Nanobody substitutions at a helix-and-loop site on the Stage 0 sporulation protein A homolog

A phenylalanine on a helix of the target, followed at once by a valine, lies at the heart of the site examined here. The target was the Stage 0 sporulation protein A homolog from Desulfitibacter, possibly a single domain of it; Spo0A proteins are response regulators that control entry into sporulation. The binder was a nanobody. All structures and binding effects below were computed, and none was measured in the laboratory.

Target sequence: MTKILVIEDEINISFVLKTFLNEEGYEVVVAENGTKGLSLLQTQLLPDVILLDLKMPGMKGRVVAETIKANERLKRIPIVIISGSFSNSKDFPPKDAYNAYITKPFELLEVLEVIKKLTNHRKNIAI

Starting nanobody: QVQLQESGGGLVQAGGSLRLSCAASGNLFSYYYVGWYRQAPGKEREFVAAIVLTGKTNYADSVKGRFTISRDNAKNTVYLQMNSLKPEDTAVYYCASRLRSYWGQGTQVTVSS

Backbone model:
């Protein structure tokens, strides 16, 4: 089962993302801030993709993204940025520190399509 | 594009109840999510309650146990039942089907002591 880590402090956004993606067949874990997100990534069970909000209290999403990409064990995990800001904001991580971005407001189907693309979910490679 | 229209606000004494309605101008099944938000004067808009297509709900801590969100698909409407109202619940209330900001006029709720 494809595992998604959502790092998002806004409870309505994390609720909707988790509920929708669970119903689409994903295992979703929510971290309410960057510190908890990084703590969860210390486990042996790494997610297949991370959805990361940039604007959070405490540790900023940019710092989270850069920390993940600097870690040899974590750097291959695709990161999707969810932001109320445009990608040219100073709060955005460098382009090499994320794999896609989605601007708020967003459609849930847009999130689903990005996840499918980054997890190579529909590839029929087994044979 | 589907439009949402709020109604049901008014003046009520503390401890009283109101029911807000969020009427869809299209098929309510075309959105996965409907949320209620509120904005008091001089404050930022804050989340109140949400319901998804499957009936699962979420509430802000400040309203848990007092407010109930529901949907009536036959009437194409989402409701917010507000019980045990407090003066701090005074705000303009908005419904939205997106996780952000194309707010209409909203509906005013005023709770007097």
């Amino acid at each position: 089962m494809t595992k998604i880590l959502v790092i998002e402090d806004e409870i309505n956004i994390s609720f909707v993302l988790k509920t929708f993606l669970n119903e689409e067949g994903y295992e979703v874990v929510v971290a309410e801030n960057g510190t908890k997100g990084l703590s969860l990534l210390q486990t042996q069970l790494l997610p297949d993709v991370i959805l990361l909000d940039l604007k959070m209290p405490g540790m900023k999403g940019r710092v989270v993204a850069e920390t993940i990409k600097a870690n040899e064990r974590l750097k291959r995990i695709p990161i999707v940025i969810i932001s109320g800001s445009f990608s040219n904001s100073k709060d955005f991580p460098p382009k090499d520190a994320y794999n896609a971005y989605i601007t708020k407001p967003f459609e849930l189907l847009e999130v689903l399509e990005v996840i499918k693309k980054l997890t190579n979910h529909r590839k029929n490679i087994a044979i | 594009q589907v439009q949402l229209q709020e109604s049901g606000g008014g003046l009520v004494q503390a401890g009283g109840s109101l029911r807000l309605s969020c009427a869809a101008s299209g098929n309510l099944f075309s959105y996965y999510y409907v949320g209620w938000y509120r904005q008091a004067p001089g404050k930022e808009r804050e989340f109140v309650a949400a319901i998804v297509l499957t009936g699962k709900t979420n509430y802000a801590d400040s309203v848990k146990g007092r407010f109930t969100i529901s949907r009536d698909n036959a009437k194409n409407t989402v409701y917010l039942q507000m019980n045990s109202l407090k003066p701090e619940d005074t705000a303009v209330y908005y419904c939205a089907s997106r996780l952000r900001s194309y707010w209409g006029q909203g509906t005013q709720v005023t709770v007097s002591s």

Residues are numbered sequentially along each chain, not by an antibody scheme. The phenylalanine and valine are the target's Phe15 and Val16. Nearby lie Phe20 and Glu23 on the helices and Phe106 and Glu107 on a loop. In the starting model, the binder's Tyr32 packed on Val16, Phe20, Glu23 and Leu108, while its Ala50, Val52 and Asn58 covered Phe15. Each variant below was compared with the parent sequence, meaning the best design up to that point.

1. The first variant combined tyrosine 31 to glutamate in CDR1 with arginine 98 to aspartate and leucine 99 to valine in CDR3. Tyr31 had no steady target contact, Arg98 formed a salt bridge with the target's Glu107, and Leu99 packed on Val16 and Phe106. Together, the substitutions were predicted to be roughly neutral for affinity, and the parent sequence was retained. Asp98 lost the salt bridge, as expected of an acid facing an acid, while Val99 kept its nonpolar contacts and added Ile13. That may have compensated, though the effects were not separated.

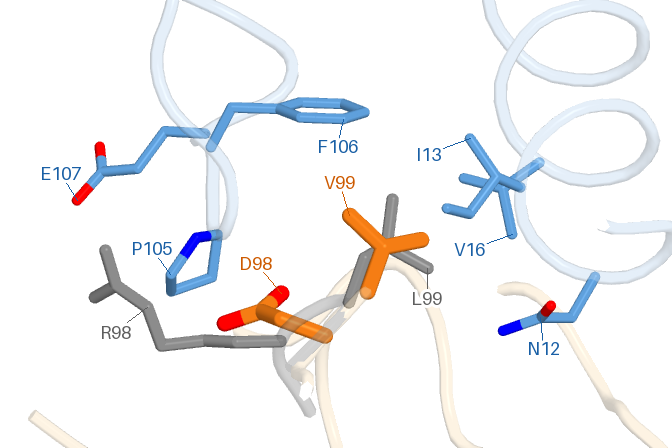
Close-up of arginine 98 to aspartate and leucine 99 to valine near the target's Ile13, Val16, Phe106 and Glu107, with old side chains gray, new ones orange and target residues blue. In every panel, a dashed line is a polar contact in that particular model; the discussion ignores those that don't recur across predictions.

2. The second variant carried tyrosine 32 to asparagine and tyrosine 33 to serine in CDR1, with threonine 54 to lysine in CDR2. Tyr32 packed on Val16, Phe20, Glu23 and Leu108 and hydrogen-bonded to Glu23 and the backbone of Phe20; Tyr33 packed on Val16; Thr54 hydrogen-bonded to Glu23. Predicted binding was worse than that of the parent sequence, which was kept. The model gave no reliable placement for the variant, so new contacts could not be read. Loss of two aromatic rings from a largely nonpolar patch is a plausible cause.

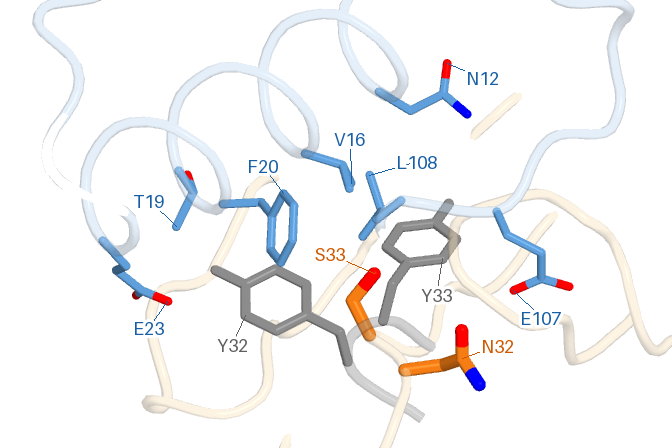
Close-up of tyrosine 32 to asparagine and tyrosine 33 to serine, laid onto the earlier design's pose, near the target's Val16, Phe20, Glu23 and Leu108.

3. The third variant paired lysine 56 to aspartate in CDR2 with arginine 100 to glutamate in CDR3. Lys56 made only marginal contact with Phe15 and Thr19, and Arg100 packed on the target's Lys104 despite their like charges. With the parent sequence as reference, computed affinity was about maintained, and the parent sequence stood. Glu100 now formed a salt bridge with Lys104 and packed on Ile13, but it also lay close to the acidic Glu10. Tyr32 and Thr54 both lost their hydrogen bonds to Glu23, which may have offset the new charge pair.

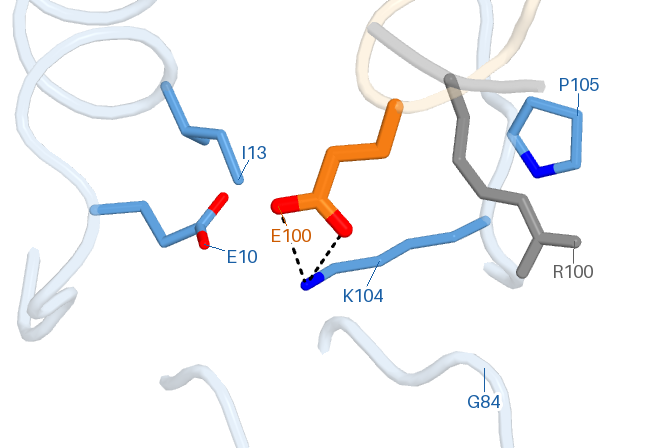
Close-up of arginine 100 to glutamate near the target's Glu10, Ile13 and Lys104.

4. The fourth variant again included arginine 100 to glutamate, now with threonine 54 to serine and threonine 57 to tyrosine in CDR2. Thr54 packed on and hydrogen-bonded to Glu23, while Thr57 only grazed Phe15. The combination pushed predicted binding upward, and it became the new parent sequence. Ser54 preserved the hydrogen bond, Tyr57 still made only slight contact, and Glu100 paired with Lys104 as before. Keeping the Glu23 bond alongside that pair may have helped, but Glu100 cannot be credited alone, since it had come without a gain in the third variant.

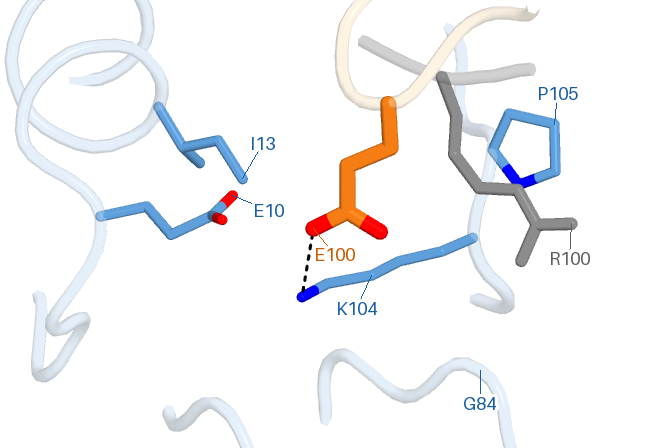
Close-up of arginine 100 to glutamate, in the fourth variant, near the target's Glu10, Ile13 and Lys104.

5. The fifth variant joined tyrosine 33 to leucine, alanine 50 to valine and leucine 99 to phenylalanine. In the new parent sequence, Tyr33 hydrogen-bonded to the target's Asn12 and packed on Val16, Ala50 packed on Phe15, and Leu99 packed on Ile13, Val16 and Phe106. The variant's binding was judged, by computation, far worse, and it was dropped. Its modelled placement was too uncertain to show new contacts. Leucine cannot replace the tyrosine hydroxyl, and the other two side chains were bulkier, so lost polarity and crowding are both possible reasons.

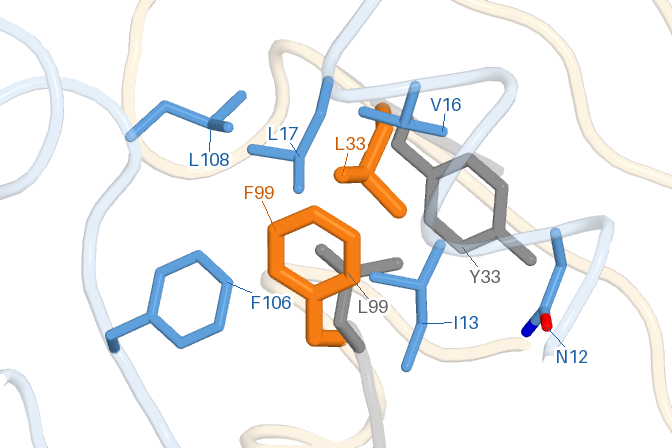
Close-up of tyrosine 33 to leucine and leucine 99 to phenylalanine near the target's Asn12, Ile13, Val16 and Phe106.

6. The sixth variant brought together serine 30 to arginine in CDR1 with leucine 99 to valine and serine 101 to arginine in CDR3. Neither serine had a steady target contact; Leu99 packed on Ile13, Val16 and Phe106. Modelled against the target, this variant showed a large gain in affinity and became the parent sequence. Arg101 formed a salt bridge with Glu107 and hydrogen-bonded to the backbone of Pro105. Val99 held Val16 and Phe106 and reached Leu108, while Glu100 exchanged Lys104 for a hydrogen bond to Asn12. Arg30 still touched nothing steadily. The new charge pair is the likeliest contributor, though not an isolated one.

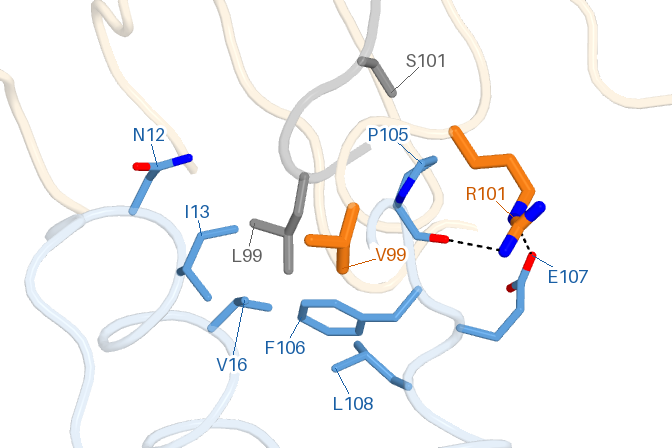
Close-up of leucine 99 to valine and serine 101 to arginine near the target's Val16, Pro105, Phe106, Glu107 and Leu108.

7. The seventh variant contained tyrosine 33 to aspartate, alanine 50 to isoleucine and arginine 101 to tyrosine. Tyr33 packed on Val16, Ala50 made slight contact with Phe15, and Arg101 held Glu107 and Pro105. The combined substitutions were predicted to reduce affinity severely, and the parent sequence was unchanged. None of the three new residues kept a steady target contact; Ser54 also lost its bond to Glu23, and Val99 its packing on Val16. Tyrosine has no positive charge to pair with Glu107, which probably accounts for part of the loss.

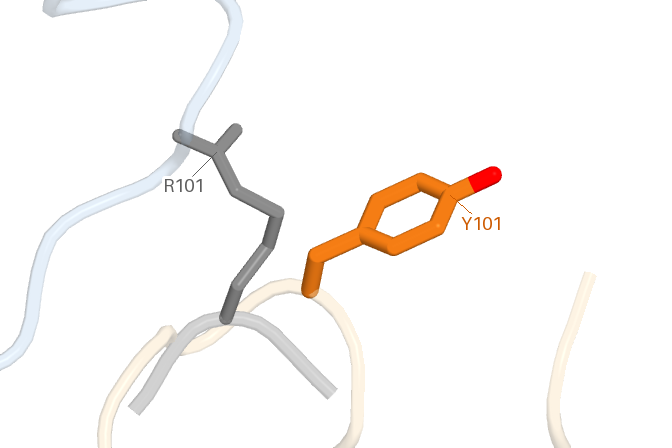
Close-up of arginine 101 to tyrosine, with the old binder laid onto the new pose and no target residue near enough to be drawn.

8. The eighth variant paired phenylalanine 29 to serine in CDR1 with arginine 98 to glycine in CDR3. Phe29 had no steady contact, whereas Arg98 formed a salt bridge with Glu107. Predicted binding was better than that of the parent sequence, which this variant replaced. Gly98 made only fleeting contact with Phe106 and Glu107, but Arg30 now formed a salt bridge with Glu107, and Tyr102 hydrogen-bonded to it. Removing the bulky Arg98 may have let these neighbors reach the acid, although the two substitutions were not tested apart.

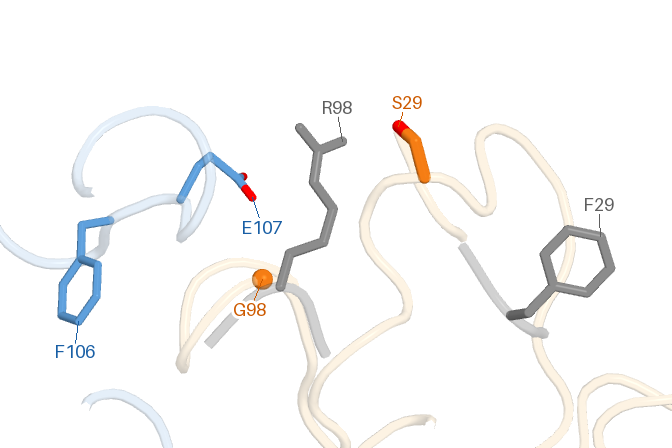
Close-up of phenylalanine 29 to serine and arginine 98 to glycine near the target's Phe106 and Glu107.

9. The ninth variant comprised serine 54 to lysine, asparagine 58 to serine and tyrosine 102 to serine. Ser54 hydrogen-bonded to Glu23, Asn58 packed on Phe15, and Tyr102 packed on and hydrogen-bonded to Glu107. Relative to the parent sequence, computed affinity decreased greatly, and the variant was not carried forward. No dependable pose emerged from which to read contacts. The two shorter serines would offer less surface to Phe15 and Glu107, a possible reason for the loss.

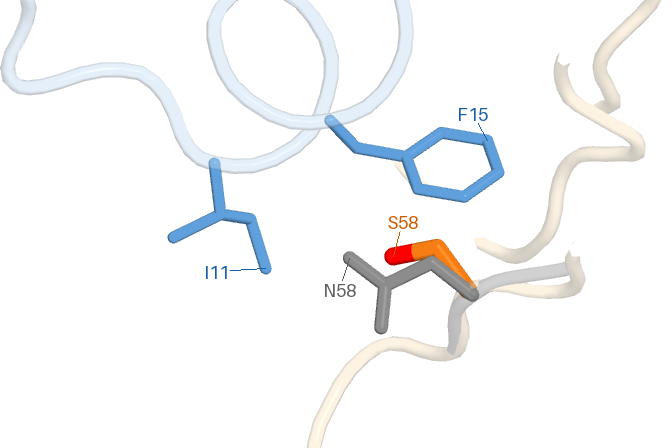
Close-up of asparagine 58 to serine, laid onto the earlier design's pose, near the target's Ile11 and Phe15.

10. The tenth variant held tyrosine 33 to leucine, serine 54 to arginine and glycine 98 to valine. Tyr33 packed on Val16, Ser54 hydrogen-bonded to Glu23, and Gly98 lay lightly against Phe106 and Glu107. In the model, these changes pushed binding sharply downward, leaving the parent sequence in place. The variant's position on the target was unclear. Loss of the tyrosine ring and added bulk at 98 may both have contributed.

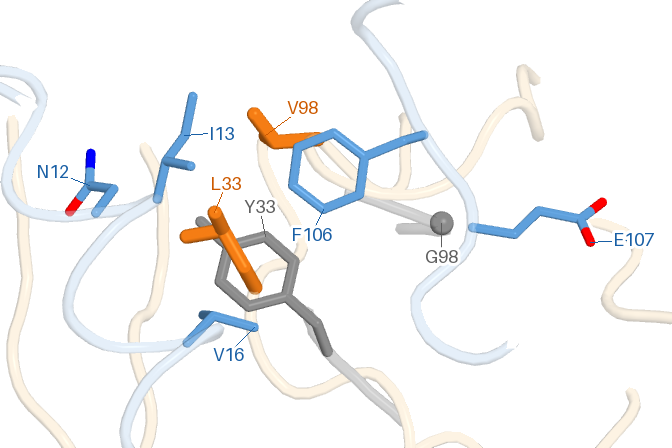
Close-up of tyrosine 33 to leucine and glycine 98 to valine near the target's Asn12, Val16, Phe106 and Glu107.

11. The eleventh variant combined arginine 30 to leucine, serine 54 to alanine and tyrosine 102 to methionine. Arg30 formed a salt bridge with Glu107, Tyr102 packed on and hydrogen-bonded to the same acid, and Ser54 hydrogen-bonded to Glu23. The variant's binding was computed to be far worse, and the parent sequence was kept. Its pose was not trustworthy. All three replacements were nonpolar and could not restore the polar links to the two glutamates, which probably explains much of the drop.

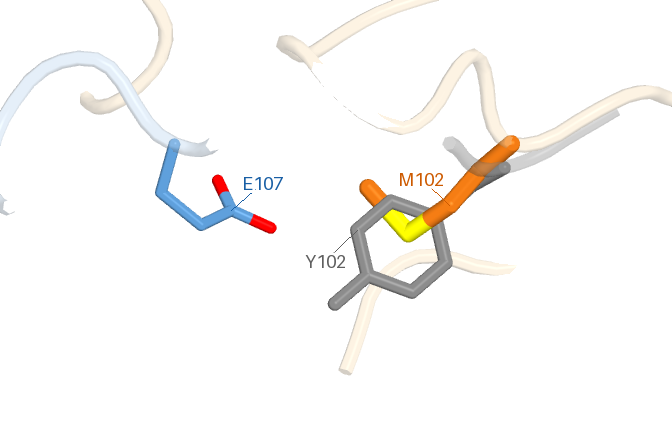
Close-up of tyrosine 102 to methionine, laid onto the earlier design's pose, near the target's Glu107.

12. The twelfth variant included tyrosine 32 to lysine, serine 54 to arginine and glycine 98 to asparagine. Tyr32 packed on Val16, Phe20, Glu23 and Leu108 and hydrogen-bonded to Glu23; Ser54 also bonded Glu23, and Gly98 made slight loop contact. Scored against the target by computation, it showed a large loss in affinity and was set aside. Lys32 touched only Phe20 and Leu109, and Arg54 had no steady contact. Asn98 gained a hydrogen bond to Glu107, but Arg30 lost its salt bridge there. Positive charge evidently did not replace the tyrosine's broad contact.

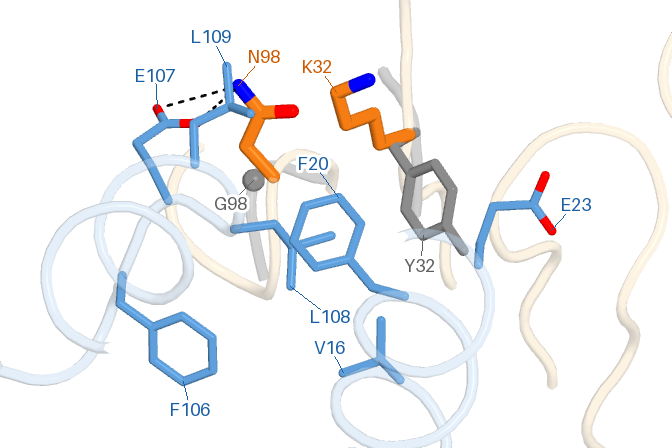
Close-up of tyrosine 32 to lysine and glycine 98 to asparagine near the target's Val16, Phe20, Glu23, Phe106 and Glu107.

13. The thirteenth variant contained alanine 50 to methionine, tyrosine 57 to phenylalanine and valine 99 to isoleucine. Ala50 packed on Phe15, Tyr57 barely reached it, and Val99 packed on Val16, Phe106 and Leu108. These substitutions were together predicted to reduce affinity strongly, so the parent sequence remained. All three new residues kept the old contacts, and Ile99 added a backbone-to-backbone hydrogen bond with Phe106. Val52 lost its packing on Phe15, but the contacts as a whole do not explain so large a drop.

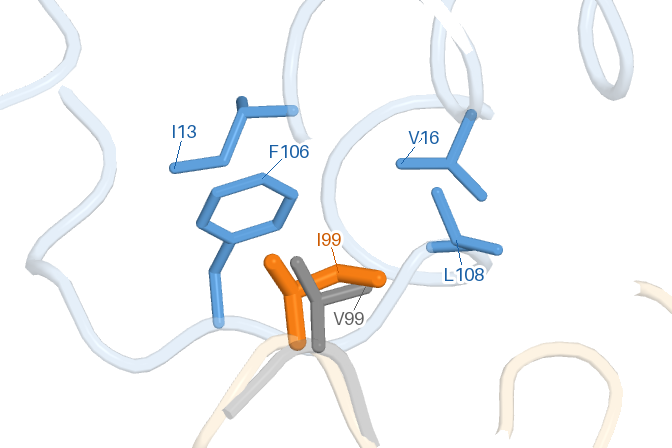
Close-up of valine 99 to isoleucine near the target's Ile13, Val16, Phe106 and Leu108.

14. The fourteenth variant joined tyrosine 32 to leucine, tyrosine 33 to phenylalanine and glycine 98 to serine. Tyr32 had its broad contacts and its bond to Glu23, Tyr33 packed on Val16, and Gly98 touched the loop lightly. Predicted binding was far worse than that of the parent sequence, which stood. Phe33 still packed on Val16 and Ser98 hydrogen-bonded to Glu107, but Leu32 only skimmed Phe20 and Leu108. The smaller, nonpolar leucine probably cost both ring contact and the Glu23 bond.

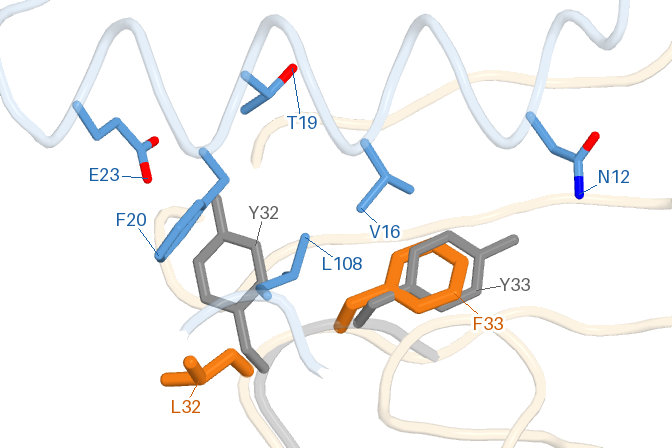
Close-up of tyrosine 32 to leucine and tyrosine 33 to phenylalanine near the target's Val16, Phe20, Glu23 and Leu108.

15. The fifteenth variant carried tyrosine 32 to lysine, asparagine 58 to glutamine and tyrosine 102 to leucine. Tyr32 spanned Val16, Phe20, Glu23 and Leu108, Asn58 packed on Phe15, and Tyr102 packed on and bonded to Glu107. With the parent sequence as reference, modelled affinity fell steeply, and the variant was discarded. Its contacts could not be assigned with confidence. Removing two tyrosines that combined ring contact with hydrogen bonding is a reasonable explanation.

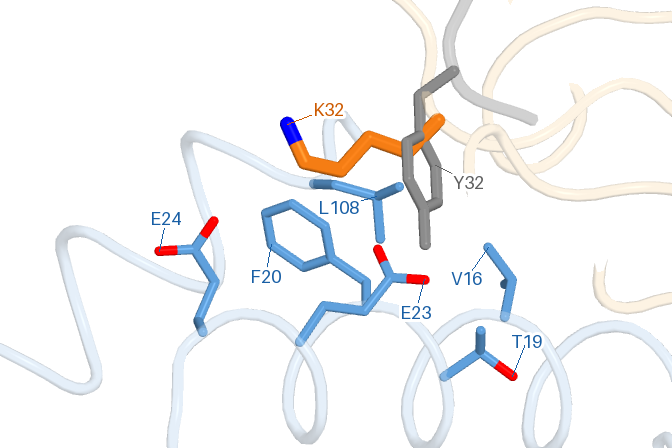
Close-up of tyrosine 32 to lysine, laid onto the earlier design's pose, near the target's Val16, Phe20, Glu23 and Leu108.

16. The sixteenth variant combined tyrosine 32 to asparagine, tyrosine 59 to lysine and glutamate 100 to valine. Tyr32 made its usual broad contacts, Tyr59 brushed Ile11, and Glu100 hydrogen-bonded to Asn12. The changes pushed computed binding far downward, and the parent sequence was retained. Asn32 made only slight contact with Phe20, Glu23 and Leu108, Lys59 had no steady contact, and Val100 merely grazed Pro105. Arg101 gained a salt bridge with Glu110. That gain apparently did not offset the lost ring contact and hydrogen bonds.

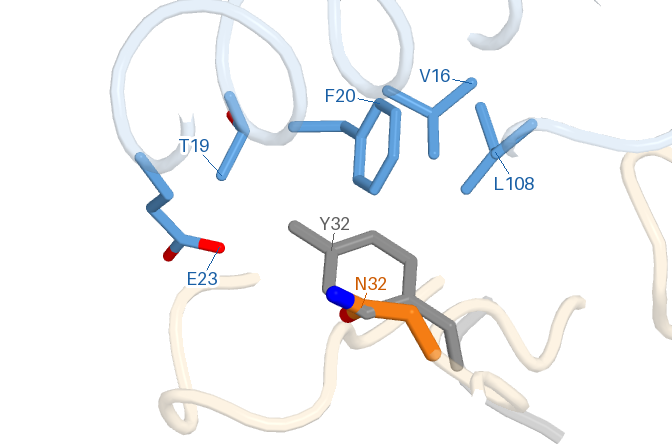
Close-up of tyrosine 32 to asparagine near the target's Val16, Phe20, Glu23 and Leu108.

17. The seventeenth variant held arginine 30 to glutamine, valine 52 to tyrosine and asparagine 58 to isoleucine. Arg30 formed a salt bridge with Glu107, while Val52 and Asn58 both packed on Phe15. The variant's predicted binding was judged worse, and it was not adopted. Tyr52 packed on Val16, Thr19, Phe20 and Glu23, and Ile58 covered Ile11 and Phe15. However, Tyr32 lost Val16, Phe20 and its Glu23 bond, and Gln30 barely met Glu107. The large Tyr52 probably displaced Tyr32 from shared ground.

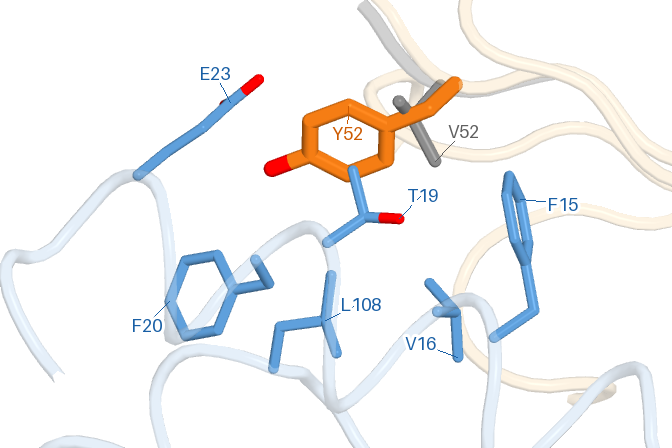
Close-up of valine 52 to tyrosine near the target's Phe15, Val16, Thr19, Phe20 and Glu23.

18. The eighteenth variant comprised tyrosine 33 to asparagine, valine 99 to methionine and arginine 101 to phenylalanine. Tyr33 packed on Val16, Val99 on Val16, Phe106 and Leu108, and Arg101 held Glu107 and Pro105. Modelled against the target, the variant showed a large loss in affinity, and the parent sequence was kept. The binder shifted on the target. Asn33 and Met99 still packed on Val16, but Phe101 kept only Pro105, and Arg30 and Tyr102 also lost their links to Glu107. Loss of the charge at 101 is one likely cause.

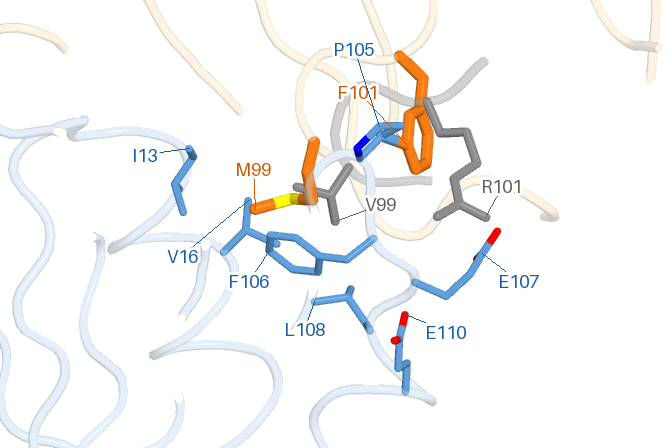
Close-up of valine 99 to methionine and arginine 101 to phenylalanine near the target's Val16, Pro105, Phe106 and Glu107.

The best design was therefore the eighth variant, predicted to bind far better than the starting nanobody. It differed from the start by phenylalanine 29 to serine, serine 30 to arginine, threonine 54 to serine, threonine 57 to tyrosine, arginine 98 to glycine, leucine 99 to valine, arginine 100 to glutamate and serine 101 to arginine.

Final nanobody: QVQLQESGGGLVQAGGSLRLSCAASGNLSRYYYVGWYRQAPGKEREFVAAIVLSGKYNYADSVKGRFTISRDNAKNTVYLQMNSLKPEDTAVYYCASGVERYWGQGTQVTVSS

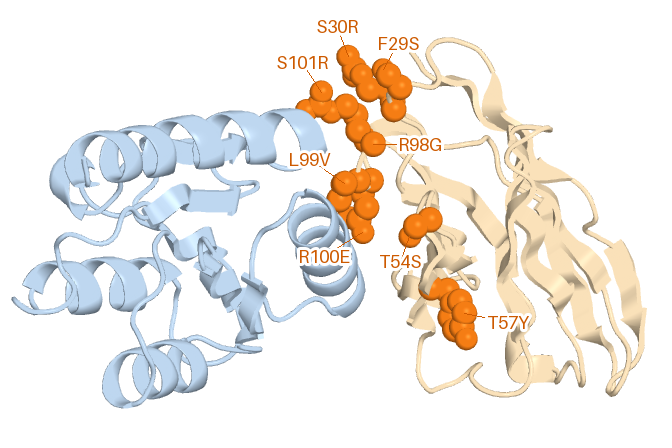
The whole final complex, with the target pale blue, the binder pale orange and the side chains that differ from the start shown as orange spheres.

What this target wants from a binder

The predictions favored a binder that met the nonpolar helix surface with well-fitted side chains and the acids at its edges with polar or positive ones. At position 32, tyrosine covered Val16, Phe20 and Leu108 and bonded Glu23; asparagine, lysine and leucine all appeared in weaker variants. Tyrosine was also favored at 33, where even phenylalanine came with a loss.

Around Phe15, the predictions favored small alanine at 50, valine at 52 and asparagine at 58. Larger residues at 50 and every replacement tried at 58 accompanied losses. A short hydroxyl side chain at 54 suited Glu23; lysine, arginine and alanine there never came with a gain, despite the attraction expected of the first two.

For Glu107, the favored set was arginine at 30 and 101 with tyrosine at 102, and glycine at 98 beside them. At 99, valine was favored for Val16, Phe106 and Leu108, while phenylalanine, isoleucine and methionine occurred only in weaker variants. Glutamate at 100 could bond Asn12.

The predictions argue against removing the tyrosines at 32, 33 and 102, losing the positive charge at 101, or adding bulk at 50 and 98. Nearly all these substitutions were tested in groups, so each preference is a lead to test singly, not an established effect.